Side-chain swaps in a nanobody against an IS110 family transposase

The target is an IS110 family transposase from Hyphomicrobiales, possibly a single domain of the protein. Its site combines helical surface with exposed loops and a stretch of strand, and the binder is a 126-residue nanobody.

Target sequence: MHQDTIGADISKDHIDLHRLPGGERLRIPNDRKGFVAILKWIGGLPIDRIVYEPTGAYHKAFERFMIAQGLPVGVTPPSTDA

Starting nanobody: QVQLVESGGGLVQAGGSLRLSCAVSGRTSNIPTMGWFRQAPGKEREFVATIYVGIDLALYADSVKGRFTISRDTAKNMVFLQMNSLKIEDTALYYCAVRELRPISGSGGYEAIKYWGQGTQVTVSS

The two are predicted to dock like this:
Amino acid sequence: MHQDTIGADISKDHIDLHRLPGGERLRIPNDRKGFVAILKWIGGLPIDRIVYEPTGAYHKAFERFMIAQGLPVGVTPPSTDA
Amino acid sequence: QVQLVESGGGLVQAGGSLRLSCAVSGRTSNIPTMGWFRQAPGKEREFVATIYVGIDLALYADSVKGRFTISRDTAKNMVFLQMNSLKIEDTALYYCAVRELRPISGSGGYEAIKYWGQGTQVTVSS
Repeated sequence: MHQDTIGADISKDHIDLHRLPGGERLRIPNDRKGFVAILKWIGGLPIDRIVYEPTGAYHKAFERFMIAQGLPVGVTPPSTDA
Repeated sequence: QVQLVESGGGLVQAGGSLRLSCAVSGRTSNIPTMGWFRQAPGKEREFVATIYVGIDLALYADSVKGRFTISRDTAKNMVFLQMNSLKIEDTALYYCAVRELRPISGSGGYEAIKYWGQGTQVTVSS
């Protein structure tokens, strides 16, 4: 089992996700249905972090949802990991 | 700290059933996610099932969908895995796990602290 990093490119209507190191990608709507799809896509794996850039207000619902589910979100890439 | 104790493992014939239990103790006030993982000899630990408590959503690995059911008893701080139609491939050490979020100091991010039990062995024979 590997711990992964997920990057999210959040726009008004969509979120584009990519997983490292595997490189898998997913595009979802930026709403609750899309947020649930993220959970299904990661399958309960222990994710090290989910990172995204804060662009306007479009990330706020995503951030609140992921925190409520116990997922490690951050607005900047971590600088301390090897 | 959070402590996890699994029980209910054992030897069972293929096609049979087992129910695993996980007792969660210690600081349990904010555990939004609970799950089961397994590790067969010579293989990496793999995801089996998780439940997202706040939205009552259960997710399963493809290999167990339709056969396994995760559930919980909130009053007793327990999580369960009902395993039906067991296959030889399900033989593994089964772990209960929970996730706690902590803010990363000096950043806008969070880290996940994961707690694991010691595991309970499930052996499926033909």

Numbering runs sequentially along each chain and follows no antibody scheme. The target offers helical Leu39, Lys40, Ile67 and Gln69, loops at Gly43 to Pro46 and Gly70 to Pro72, and Val73 in a strand. At the outset, the nanobody's CDR1 lies by target Gln69 and Gly70, CDR2 by Leu39, Lys40 and Gln69, and CDR3 along Ile67 to Val73. Its framework covers the Gly43 loop and the target's N-terminus.

Every structure and binding effect here is computed, not measured. Each variant is built on and compared with the parent, the best design up to that point. All swaps are in the nanobody.

Scoring of p.Leu57Arg in CDR2 places its predicted binding below the parent's. Leu57 rests against target Leu39, a pairing of two nonpolar side chains. Arginine yields no reliable model of the complex, so its contacts are unknown, but a charge probably suits this greasy spot poorly.

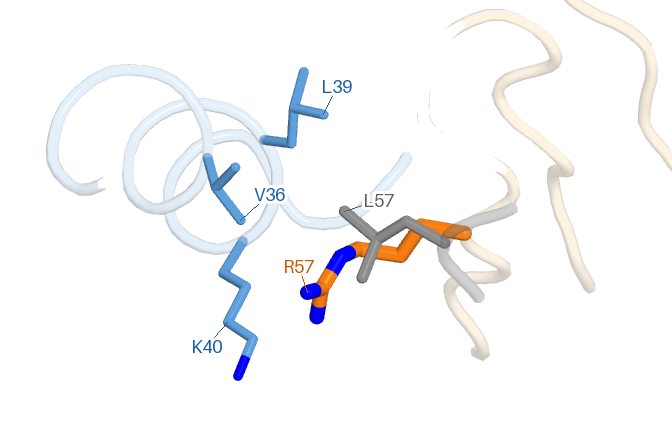
The p.Leu57Arg swap near target Val36, Leu39 and Lys40, with the old side chain gray, the new one orange and target residues blue. Only one of the repeated predictions is pictured each time, with dashes for its possible hydrogen bonds; the discussion ignores those that don't recur across predictions.

The p.Leu59Tyr variant is predicted to underperform the parent. Leu59, also in CDR2, lies against target Lys40, whose long hydrocarbon stem can partner a leucine. The variant cannot be placed with confidence; a larger, stiffer ring may not fit there.

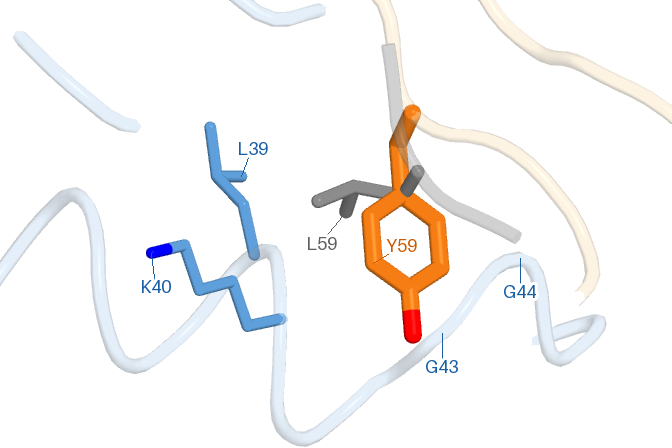
The p.Leu59Tyr swap beside target Leu39, Lys40, Gly43 and Gly44.

With p.Tyr52Asn and p.Glu111Val together, predicted binding weakens sharply. Tyr52 in CDR2 spans target Leu39 and Gln69, whereas Glu111 in CDR3 only grazes target Pro72. No dependable pose emerges. Losing the broad ring is the likelier cause, though the two swaps cannot be separated.

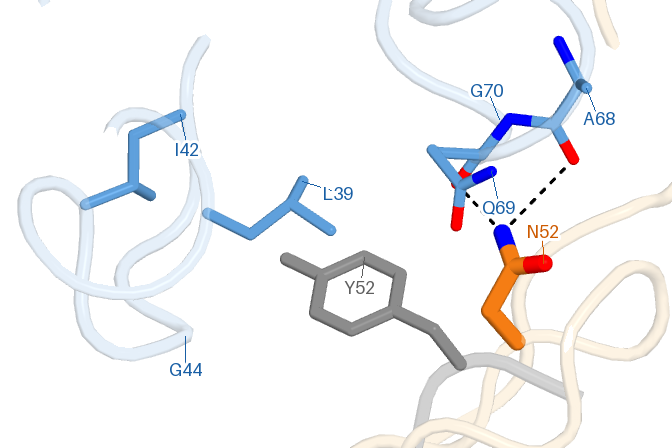
The p.Tyr52Asn swap among target Leu39, Gly44 and Gln69.

For the variant combining p.Pro32Lys and p.Glu111Arg, the computed verdict is an improved binder. Lys32 in CDR1 covers target Gln69 and Gly70 as the proline did, and Arg111 finds no lasting partner. Nanobody Arg99 gains a hydrogen bond to the backbone of target Gln69, while nanobody Thr33 loses one. Neither swap can take the credit alone, and both pass into the new parent.

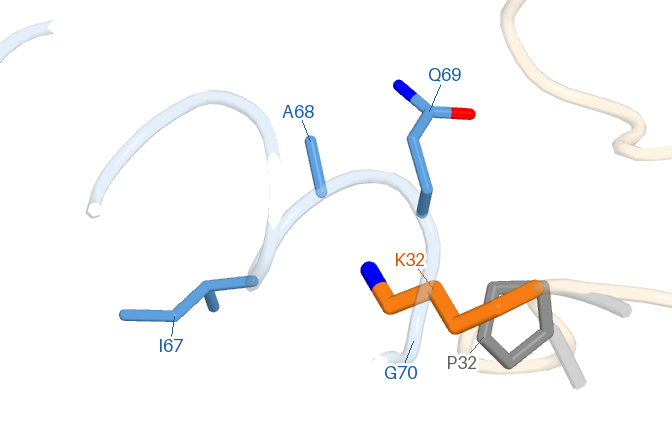
The p.Pro32Lys swap next to target Ala68, Gln69 and Gly70.

The predicted effect of p.Tyr52Met with p.Arg111Trp is a large reduction in binding. The swaps remove the ring lying on target Leu39 and Gln69 and add bulk at a position with no stable contact. The pose is uncertain, and either could be responsible. Methionine is nonpolar but lacks tyrosine's flat face.

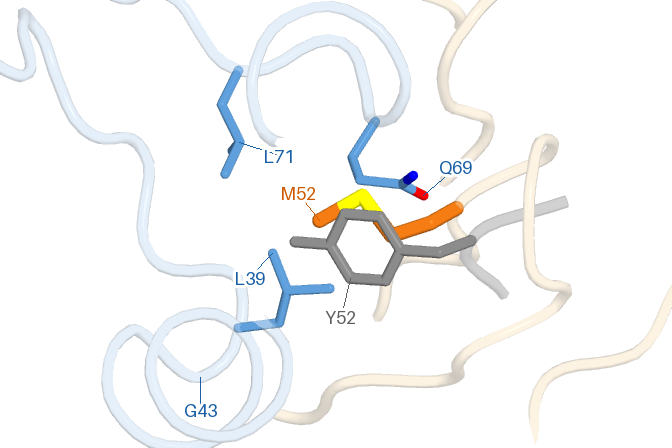
The p.Tyr52Met swap near target Leu39, Gly43, Gln69 and Leu71.

Scoring of p.Tyr52Lys puts its expected binding far below the parent's. Again no trustworthy complex forms, and this time position 52 changes alone. A flexible, charged chain seems a poor substitute for a ring bridging target Leu39 and Gln69, which suggests that losing tyrosine also hurt both earlier pairs.

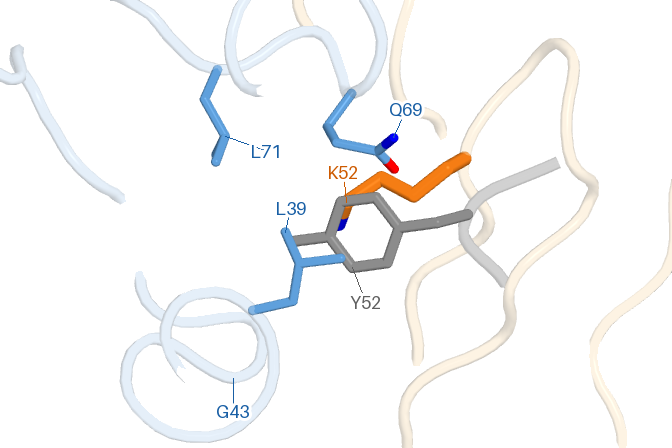
The p.Tyr52Lys swap near target Leu39, Gly43, Gln69 and Leu71.

The p.Ile55Thr variant's modelled binding falls short of the parent's. Ile55 in CDR2 leans on target Gln69, but the smaller, more polar threonine only brushes it and target Arg32. Nanobody Arg99 also loses its hydrogen bond to the Gln69 backbone. Isoleucine's extra nonpolar surface appears to help seat this part of the interface.

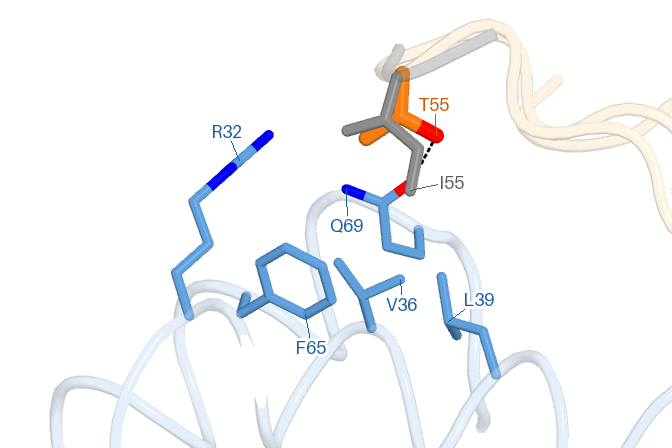
The p.Ile55Thr swap facing target Arg32, Phe65 and Gln69.

With p.Arg99Leu in CDR3, computed binding weakens. Arg99 donates hydrogen bonds to the backbone of target Gln69 and Gly70; leucine's side chain cannot, and it scarcely reaches Gly70. Nanobody Tyr52 also loses touch with Gln69. Nanobody Thr33 regains its bond to Gln69 and Lys114 meets target Pro46, but these apparently do not compensate.

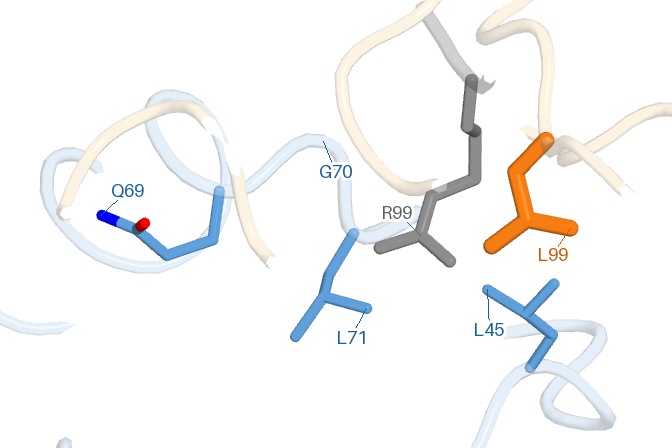
The p.Arg99Leu swap by target Gln69, Gly70 and Leu71.

The variant carrying p.Gly54Ala and p.Arg99Ser earns a predicted verdict of improved binder. Ala54 in CDR2 lightly touches target Ala68 as well as the Gln69 that glycine grazed. Ser99 gives up arginine's hydrogen bonds and makes no persistent contact. The contacts do not explain the gain: alanine may stiffen its loop, or serine may ease crowding. Both swaps join the parent.

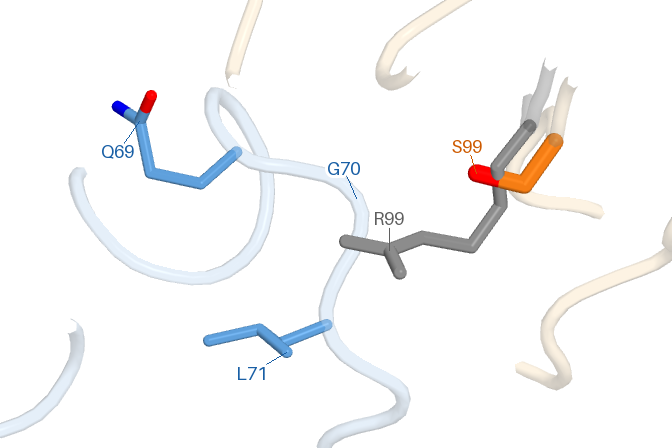
The p.Arg99Ser swap by target Gln69, Gly70 and Leu71.

The expected effect of p.Lys32Ala with p.Ser105Ala is a steep reduction in binding. Ala32 keeps target Gln69 but loses Gly70, while CDR3 position 105 stays clear of the target. A few contacts appear elsewhere, yet nanobody Ile55 leaves Gln69 and Tyr110 loses both its backbone hydrogen bond and its packing with target Val73. The interface seems to shift, and either swap could be the trigger.

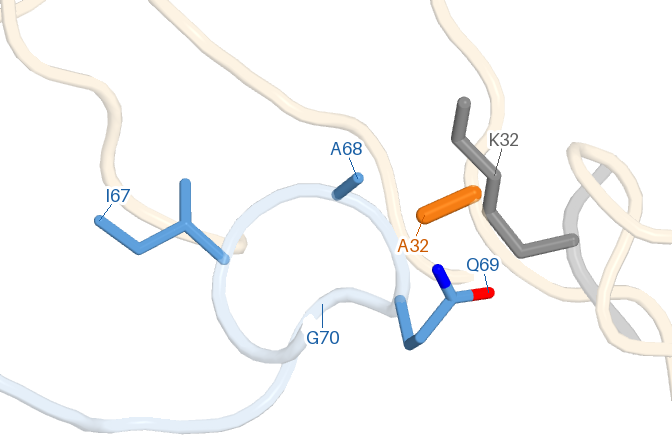
The p.Lys32Ala swap next to target Ala68, Gln69 and Gly70.

Scoring of p.Leu101Glu ranks its predicted binding far beneath the parent's. Leu101 in CDR3 nestles against target Ile67, Gly70 and Leu71, a largely nonpolar patch. Glutamate leaves no credible pose, plausibly because burying a carboxylate without a charged partner is costly.

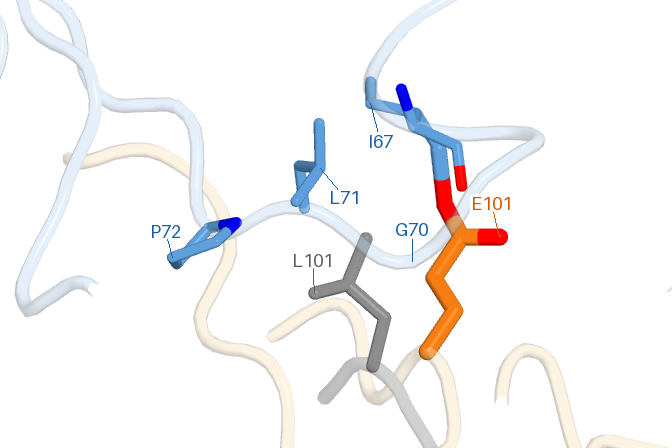
The p.Leu101Glu swap at target Ile67, Gly70, Leu71 and Pro72.

The p.Arg111Ala variant is predicted to outperform the parent. Both residues merely skim target Pro72, and the one added contact is distant, between nanobody Leu59 and target Gly44. Shedding a long, charged side chain that does little at the interface may let the nanobody settle better. Ala111 is carried forward.

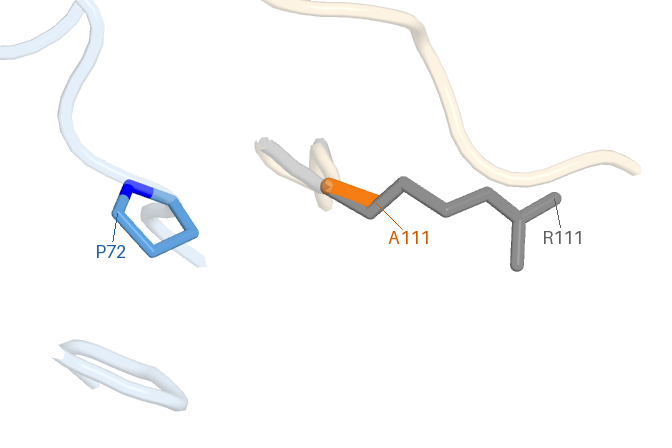
The p.Arg111Ala swap beside target Pro72.

With p.Leu101Phe and p.Ala112Ile, modelled binding drops steeply. Phe101 keeps leucine's partners. Ile112 in CDR3 reaches beyond target Pro72 to Thr76 and Ser79 and forms a backbone hydrogen bond with Thr80, while nanobody residues 113 to 115 engage target Ala82. However, nanobody Tyr110 loses its bond to target Val73, and framework Phe37 leaves target Pro46. Whichever swap is responsible, contacts with the target's tail seem a poor trade for these.

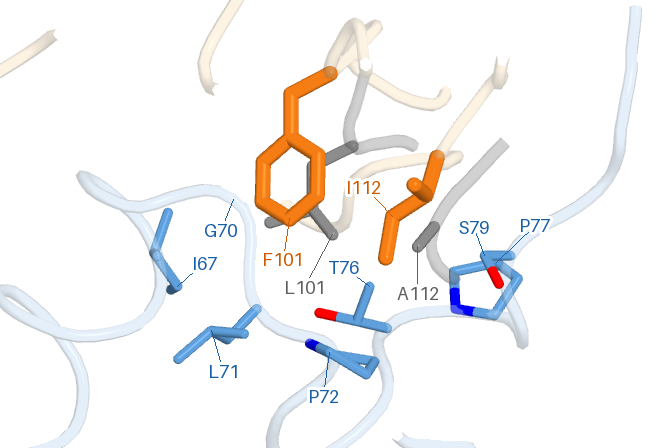
The p.Leu101Phe and p.Ala112Ile swaps with target Ile67, Gly70, Pro72, Thr76 and Ser79.

For the p.Ser99Gln variant, the computed verdict is a badly impaired binder. Unlike serine, glutamine hydrogen-bonds to the backbone of target Gly70, and nanobody Tyr110 gains a backbone bond to target Arg49. But framework Phe37 loses target Met1 and Pro46, and framework Phe47 loses target Leu45. The new bonds apparently cannot pay for the lost nonpolar packing.

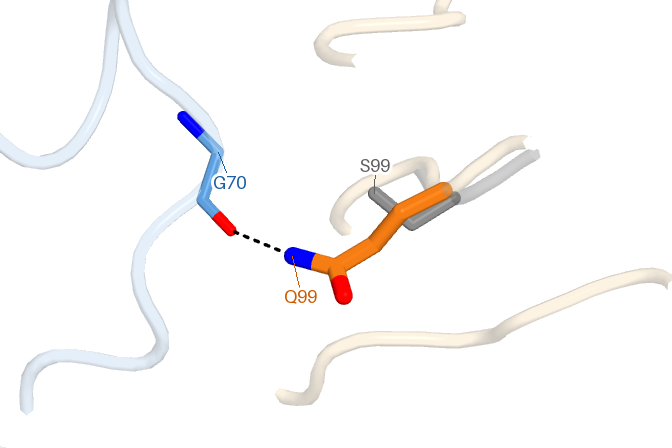
The p.Ser99Gln swap beside target Gly70.

The predicted effect of p.Tyr52Phe with p.Tyr110His is a large reduction in binding. Phe52 still spans target Leu39 and Gln69. His110 in CDR3 keeps target Ile67 and the backbone bond to Val73, but no longer rests against that valine. The framework again loses target Met1, Leu45 and Pro46. Even conservative ring swaps can be costly, although the missing hydroxyl at 52 and the smaller ring at 110 cannot be judged separately.

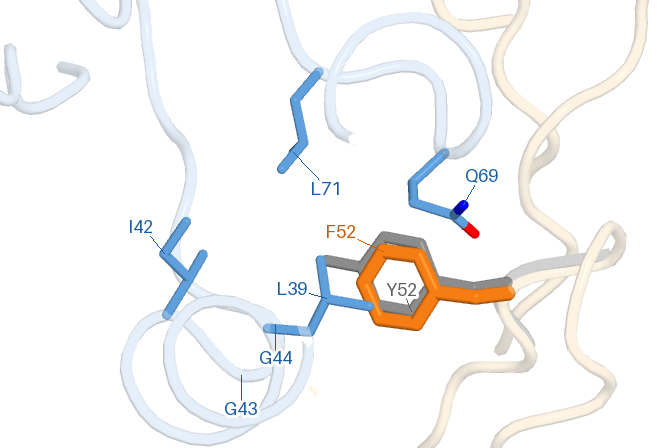
The p.Tyr52Phe swap among target Leu39, Gly44, Gln69 and Leu71.

Scoring of p.Lys114Tyr places its predicted binding above the parent's. Lys114 in CDR3 has no consistent partner, whereas tyrosine settles against target Pro46. Aromatic faces pair well with proline rings, which probably explains the gain, and no other contact is lost. Tyr114 enters the parent.

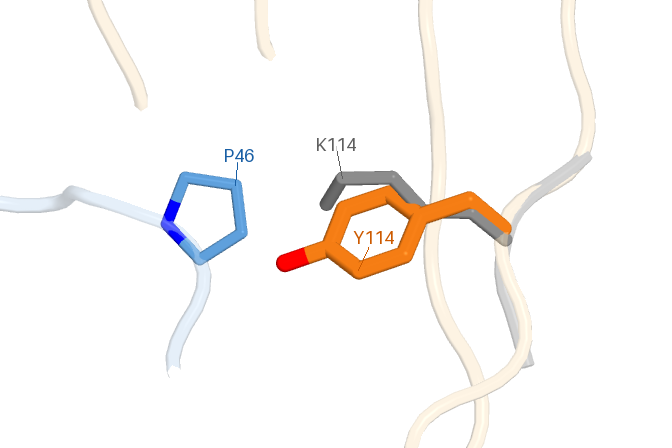
The p.Lys114Tyr swap beside target Pro46.

The p.Ser107Gln variant's expected binding roughly parallels the parent's. Neither side chain at this CDR3 position holds on to the target, so exchanging one neutral polar group for another probably matters little. The parent keeps serine.

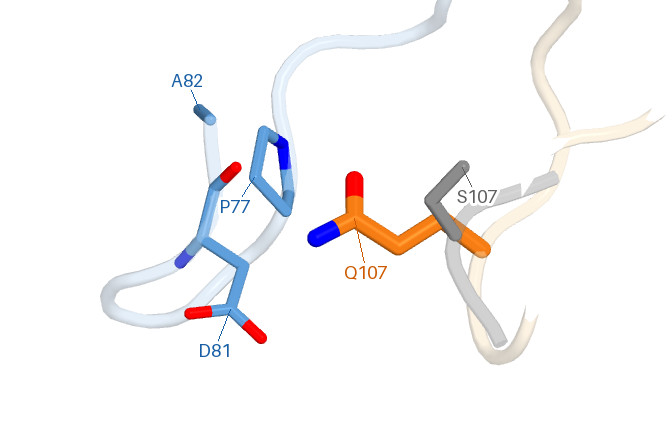
The p.Ser107Gln swap with target Pro77, Asp81 and Ala82.

With p.Thr50Ser in CDR2, predicted binding weakens. Thr50 sits snugly against target Gly44, but serine, lacking a methyl group, hardly meets it. Nanobody Tyr52 and Leu59 lose Gly44 too. Glycine has no side chain to offer, so that methyl may help fill the space against its backbone. Threonine stays.

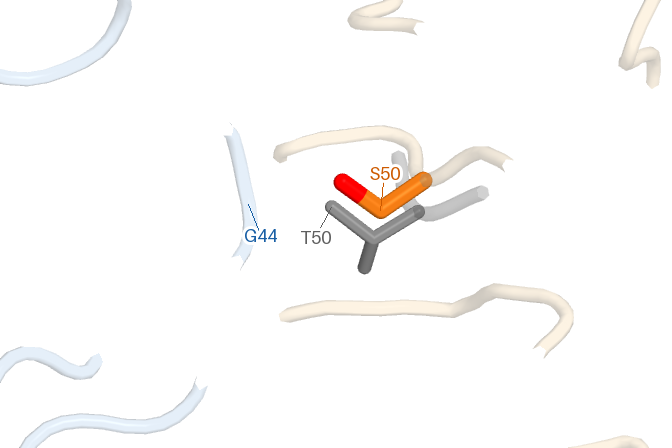
The p.Thr50Ser swap beside target Gly44.

The best design overall carries p.Pro32Lys, p.Gly54Ala, p.Arg99Ser, p.Glu111Ala and p.Lys114Tyr. Its predicted binding is far better than the starting nanobody's, and its interface is modelled with confidence.

Final nanobody: QVQLVESGGGLVQAGGSLRLSCAVSGRTSNIKTMGWFRQAPGKEREFVATIYVAIDLALYADSVKGRFTISRDTAKNMVFLQMNSLKIEDTALYYCAVSELRPISGSGGYAAIYYWGQGTQVTVSS

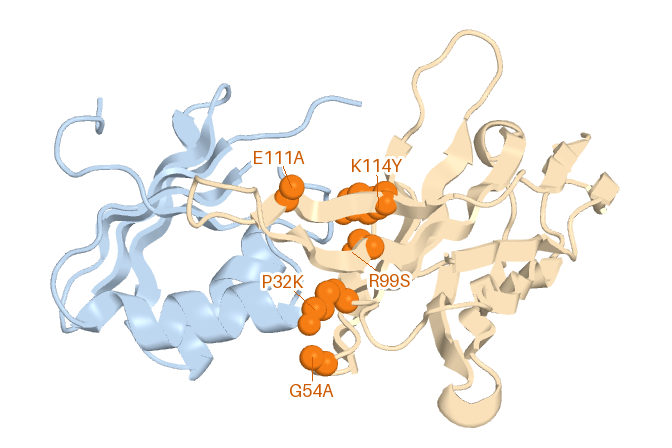
The final complex, with the target pale blue, the nanobody pale orange and side chains that differ from the start as orange spheres.

Against this target, the predictions favor close, mostly nonpolar coverage. In CDR2 they favor Tyr52 across target Leu39, Gly44 and Gln69, threonine at 50 against Gly44, and aliphatic side chains at 55, 57 and 59 against Gln69, Leu39 and Lys40 respectively. In CDR3 they favor Leu101 on target Ile67 and Gly70, and Tyr114 on Pro46. The better designs also keep nanobody Tyr110 bonded to the backbone of target Val73, Lys32 over target Gln69 and Gly70, and framework Phe37 and Phe47 over target Met1 and Gly43 to Pro46.

Small residues fare well at nanobody positions 54, 99, 111 and 112, though only alanine at 111 and serine at 99 are supported by single swaps. The models disfavor charge at 52, 57 or 101, a tyrosine ring at 59, and trimming 50 or 55. They also disfavor extra hydrogen bonds or tail contacts that come at the expense of framework packing or the Val73 backbone bond.